Client: The target is a BsuPI domain-containing intracellular proteinase inhibitor from Paenibacillus.

Its sequence: MVTTFLSTEQHKDYVTLQFGIHNVAGEDLVISYSSQPYDFIVTDEVGKEVYRWSLNKLFTAEVVERTLNNDEKMSYEERWSFQDHEDKQVPRGKYKIEVIFLIHLPELIEPQSPQYLSISSEVSTNIDK

The starting minibinder, 63 residues long: SERRYMLYIEEYVIEEYYDKNGRKYYVLLADAYLEDEDGNRYYVYYVEYIDENGYRFPYFYKR

Folding the sequences together gives this model.
């Protein structure tokens, strides 16, 4: 079994996201991923996407295969500066941040559809300073 | 404890599927090889699931 984690730390001009996966299966797992092992998406209260981390990024044709040992965590850190895709401050309000993991886990791939682990957190903007 | 490779696709097909909920996804199936940092080549069958949002989940089998 693999679990997810996401914590947020809000600052004046940005929120820091710390997130990852944790192998709690009781055994080592072989996993694989591309040069983009995750994305995060920010939506407003009506579900409109205001920001997507990957939108203007380039990723290489690399593939990684590794063993994730039992109890091992794989973690990442990113920031969201309270801005939309055009670098404009988003309106004051509540936003949902969803992290998705683009990591192949043997248990999650099925012929009927691709599936991925995700985790969400809610933040409120502090833009009115 | 990780190995990094550069992926080179030789031949591929892309097939369109629908899941049990009617959502579209694609499967890329390819003959390919992985090249490590030392230039060693490992020939694989490469599979990539592409969901309705365009997210990709790479997977490979060594030949």
């Amino acid at each position: 079994m693999v679990t997810t984690f996401l914590s947020t730390e809000q600052h004046k001009d940005y929120v820091t996201l710390q997130f990852g996966i944790h192998n709690v299966a009781g055994e080592d797992l072989v996993i694989s991923y591309s040069s983009q092992p995750y994305d995060f998406i920010v939506t407003d209260e009506v579900g409109k996407e205001v920001y997507r981390w990957s939108l203007n990024k380039l990723f290489t044709a690399e593939v990684v295969e590794r063993t994730l040992n039992n109890d091992e965590k794989m973690s990442y850190e990113e920031r969201w500066s309270f801005q939309d895709h055009e670098d404009k401050q988003v309106p004051r309000g509540k936003y949902k941040i969803e992290v998705i993991f683009l990591i192949h886990l043997p248990e999650l791939i099925e012929p009927q559809s691709p599936q991925y682990l995700s985790i969400s957190s809610e933040v409120s903007t502090n833009i009115d300073k | 404890s990780e190995r990094r490779y550069m992926l080179y696709i030789e031949e591929y097909v892309i097939e369109e599927y629908y899941d049990k909920n009617g959502r579209k996804y694609y499967v890329l199936l390819a003959d390919a090889y992985l090249e490590d940092e030392d230039g060693n080549r490992y020939y694989v069958y490469y599979v990539e699931y592409i969901d309705e949002n365009g997210y990709r989940f790479p997977y490979f089998y060594k030949r």

How do they fit together?

Consultant: No experimental measurements are involved; both structures and binding effects are computational predictions. The binder's first strand pairs with the target's edge, with backbone hydrogen bonds from binder S1, R3, Y5 and L7 to target T67, E65, V63 and A61. Binder R4 adds a salt bridge to target E62. The fourth strand lays Y55, F57, Y59 and F60 against the target, while Y25 and Y49 reach the target loop around P114. Each candidate is compared with the template, the best design so far.

Client: In the binder's first strand, R3 bonds backbone to backbone with target E65. Is the R3F variant going to bind worse?

Consultant: No, about equally in the prediction. Phenylalanine keeps that bond, which presumably needs no particular side chain. The template stays.

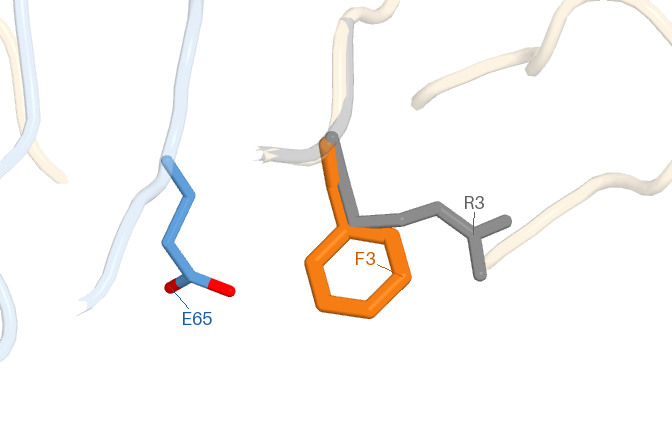
R3F beside target E65, with the old side chain in gray, the new one in orange and the target in blue. Here and below, any dashes link polar atoms that lie close in one sampled model; the description keeps to bonds found in a majority of the models.

Client: Binder Y25, in the second strand, hydrogen-bonds to target Q112's backbone and lies against Q112, S113 and P114. If I drop Y25L from the panel, do I miss a better binder?

Consultant: No, predicted binding is about the same, so Y25 remains. Leucine touches only target P114, suggesting the other contacts are dispensable.

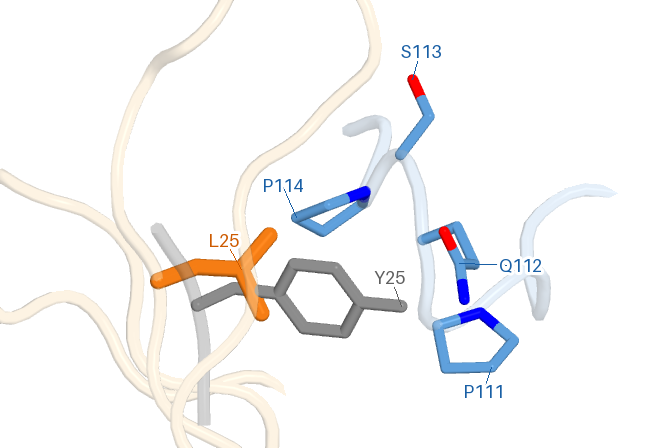
Y25L with target P111, Q112, S113 and P114.

Client: Does Y25W, a larger ring against that loop, reduce binding?

Consultant: No, modelled binding holds. Tryptophan rests on target P114 and Y116 without the hydrogen bond. The site seems tolerant of size, and the template is unchanged.

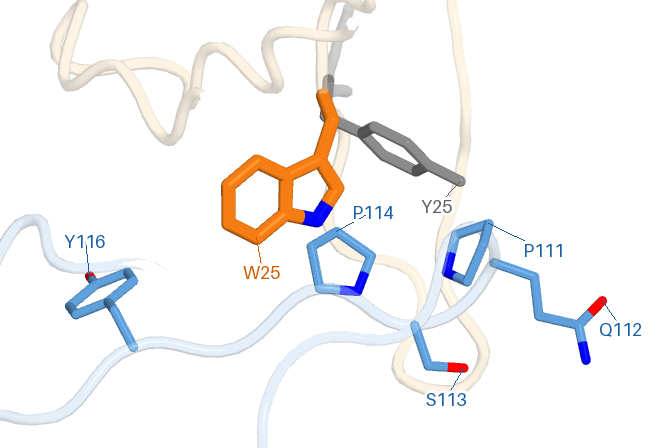
Y25W with target residues P111 to P114 and Y116.

Client: Binder E37 sits in a loop, with no lasting target contact. Would E37K tighten or loosen the grip?

Consultant: Tighten it, by prediction, so E37K enters the template. Lysine makes no lasting contact either, so contacts don't explain the gain. A long-range charge effect on this acidic target is one possibility.

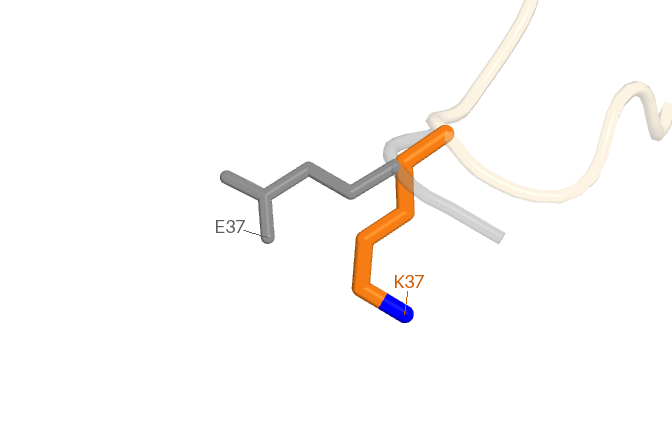
E37K, with no target residue near enough to draw.

Client: Binder Y5 pairs its backbone with target V63. Does the Y5E variant hold on as well?

Consultant: No, it is predicted to hold less well and is set aside. Its placement on the target is too uncertain to read contacts from. Glutamate may support the strand less well than tyrosine, or repel nearby target E65.

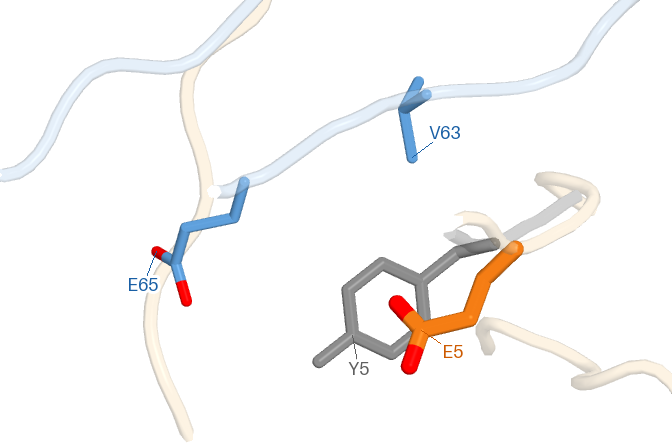
Y5E with target V63 and E65.

Client: Binder E2, in the first strand, leans on target V64 and R66. Would E2K make a stronger or weaker candidate?

Consultant: Neither; it seems equivalent in the model, so E2 stays. Lysine touches the same pair, suggesting charge matters little here. Elsewhere, binder Y59 picks up target I109, and binder Y49 leaves target S113.

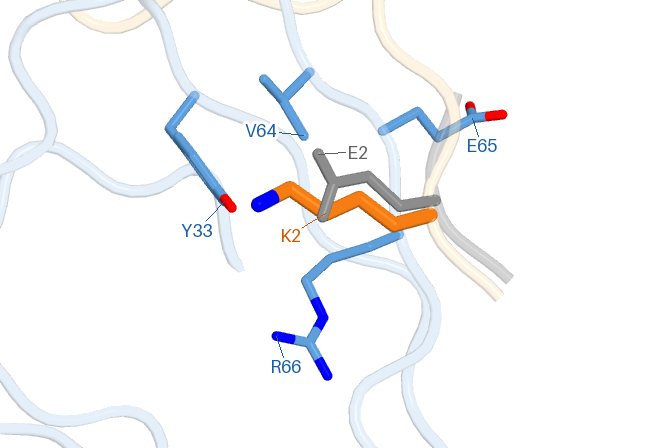
E2K with target Y33, V64, E65 and R66.

Client: Binder P58, in the fourth strand, only grazes target S34 and H104. Is P58V going to bind worse?

Consultant: No, it is predicted to bind far better, and it joins E37K in the template. Valine forms a backbone hydrogen bond to target S32 and nestles against Y33 and S34. Proline lacks a backbone NH and disrupts strands, whereas valine favors them, so both backbone and side chain probably benefit.

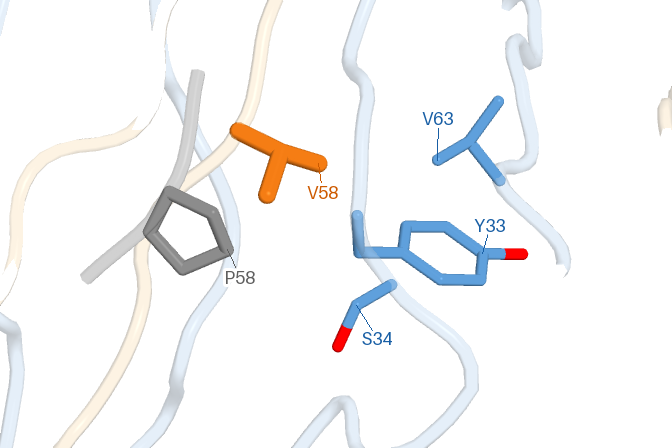
P58V with target Y33, S34 and V63.

Client: Given those contacts for V58, I'm tempted to skip V58I. Would I miss a better binder?

Consultant: No, computed binding is about level, and valine stays. Isoleucine keeps the bond and extends its packing to target S32 and V63. Either branched, nonpolar residue appears sufficient.

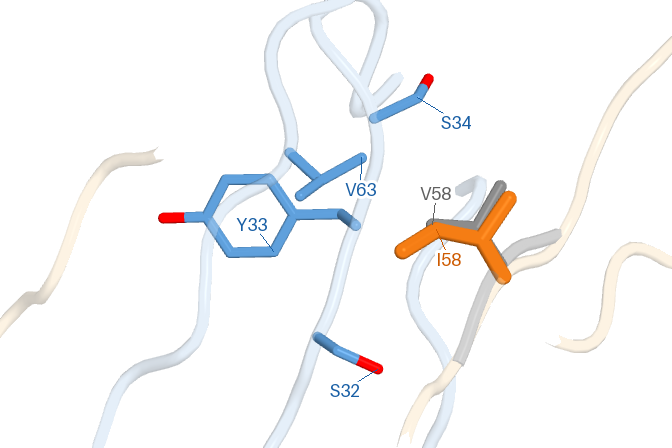
V58I with target S32, Y33, S34 and V63.

Client: S1, at the binder's tip, shares a backbone hydrogen bond with target T67. Does S1T reduce binding?

Consultant: No, it is expected to hold. Threonine makes the same bond, and its extra methyl apparently adds nothing. We keep serine.

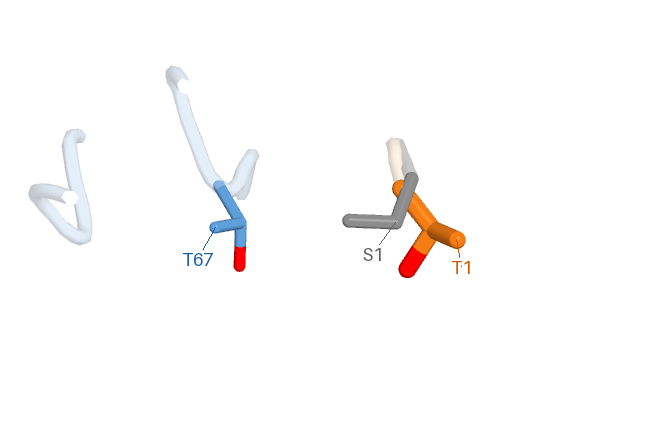
S1T beside target T67.

Client: Binder Y55 hydrogen-bonds to target D39 and R52 and presses against D39, I100 and L102. Would Y55R tighten or loosen the grip?

Consultant: Loosen it, the prediction says, so tyrosine stays. Arginine forms a salt bridge with target D39 but brings positive charge close to target R52, which likely offsets that gain. Contacts shift elsewhere too, with binder F57 leaving target P114 and Q115.

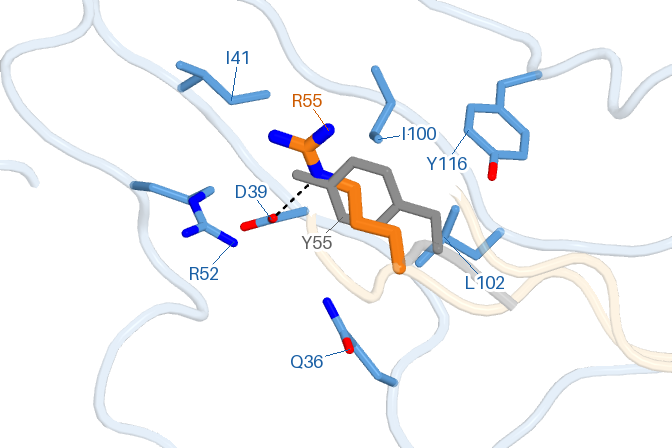
Y55R with target D39, I41, R52, I100 and L102.

Client: Binder Y59, also in the fourth strand, rests on target H104. Does Y59E hold on as well as before?

Consultant: No, its modelled hold is weaker, and it isn't carried forward. Glutamate still touches H104 and even hydrogen-bonds to it. That bond probably can't repay the loss of a broad ring and the cost of partly burying a charge.

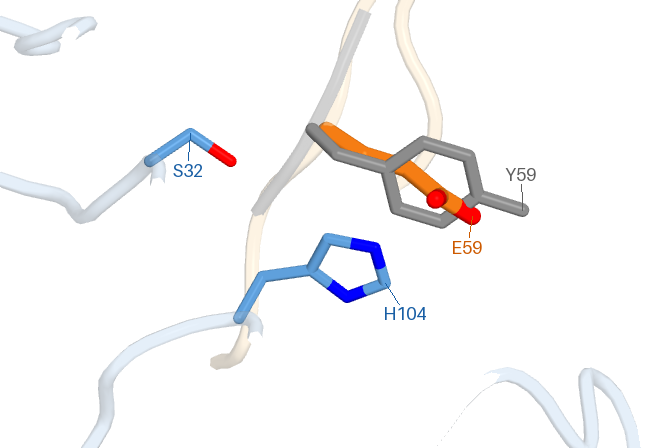
Y59E with target S32 and H104.

Client: Binder Y25 still bonds to target Q112's backbone and contacts S113 and P114. Would Y25F be stronger or weaker?

Consultant: Neither, as predicted binding goes, so the template stands. Phenylalanine covers all three residues without a hydrogen bond. Every residue tried here touches P114, so nonpolar contact with that proline may be enough.

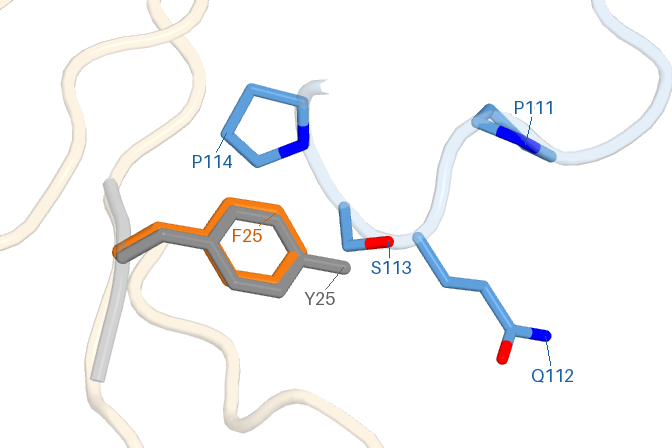
Y25F with target P111, Q112, S113 and P114.

Client: Y55F removes the hydroxyl that bonds to target D39 and R52. Is it going to bind worse?

Consultant: Yes, far worse in the prediction, so Y55 remains. The ring sits against target D39, I41, R52 and I100, but both hydrogen bonds vanish, as does binder V58's bond to target S32. Unlike the hydroxyl on binder Y25, this one seems crucial, probably because it satisfies two charged groups that the ring alone would merely shield from water.

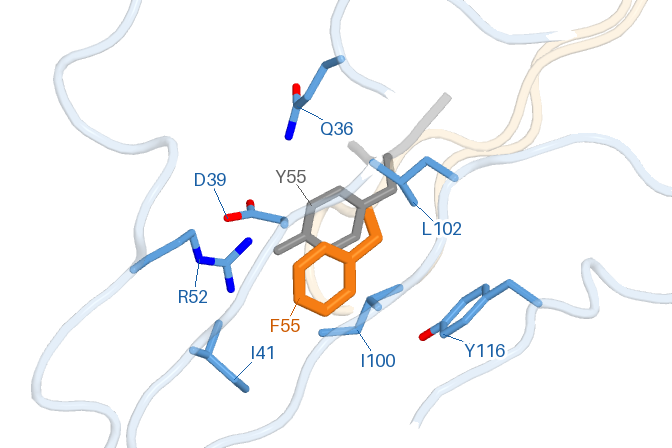
Y55F with target D39, I41, R52, I100 and L102.

Client: Binder V58 has that bond to target S32, plus packing against Y33 and S34. Would dropping V58N mean missing a better binder?

Consultant: No, drop it; predicted binding falls sharply. Asparagine loses the bond and only brushes target S32, S34 and H104. Binder Y5 and L7 also lose their packing on target V63, and binder F57 leaves target L102. Asparagine has a backbone NH, so that alone is evidently insufficient; the position likely needs a nonpolar side chain that favors strands.

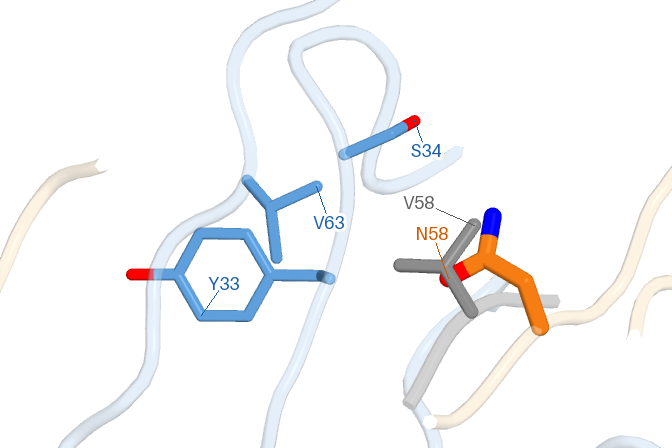
V58N with target Y33, S34 and V63.

Client: In the template, binder F60 lies on target V63 and E65. Does F60W reduce binding?

Consultant: No, it increases predicted binding, and the template takes it on. Tryptophan spans target S32, V63, V64 and E65. Its larger ring plausibly covers this surface more fully, although binder E2 loses touch with target R66, and binder F57 with target Q115.

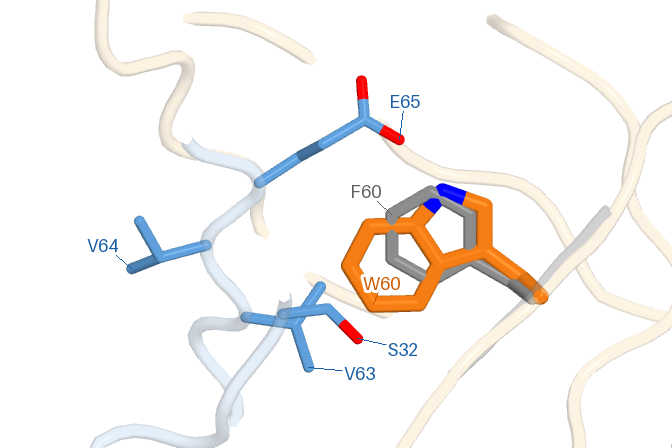
F60W with target S32, V63, V64 and E65.

Client: That leaves binder E2 touching only target V64. Would E2I tighten or loosen the grip?

Consultant: Likely neither, according to the model, so E2 stays. Isoleucine contacts target R66 instead, while binder R4 slips off target V64. With acidic, basic and nonpolar residues faring alike, this position seems permissive.

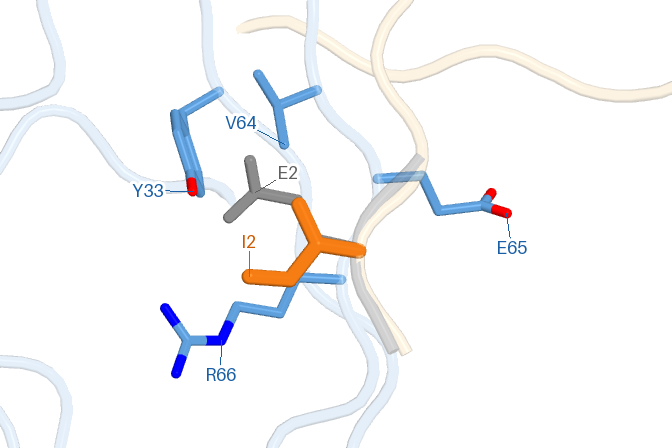
E2I with target Y33, V64, E65 and R66.

Client: Which design comes out best overall?

Consultant: E37K/P58V/F60W. It is predicted to bind far better than the starting design, and its modelled interface is a confident one.

Its sequence: SERRYMLYIEEYVIEEYYDKNGRKYYVLLADAYLEDKDGNRYYVYYVEYIDENGYRFVYWYKR

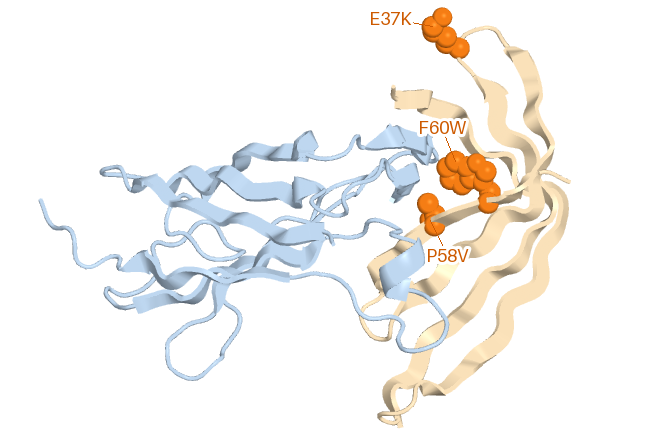
The final complex, with the target in pale blue, the binder in pale orange and the side chains that differ from the start as orange spheres.

Client: So what does this target want from a binder?

Consultant: The predictions favor a first strand paired with target A61 to T67, backed by a closely fitted fourth strand. In that fourth strand, they favor tyrosine at binder 55 to bridge target D39 and R52, valine or isoleucine at 58 against target S32 to S34, tyrosine at 59 on target H104, and tryptophan at 60 over target V63 to E65. Binder R4's salt bridge to target E62 and binder F57's packing on target L102 and Y116 are also part of the final interface, though neither position is varied. Lysine is preferred to glutamate at binder 37, for reasons that remain unclear.

Binder positions 1, 2, 3 and 25 accept the alternatives tried, without predicted gain. The predictions argue against glutamate at 5 or 59, proline or asparagine at 58, and arginine or, especially, phenylalanine at 55.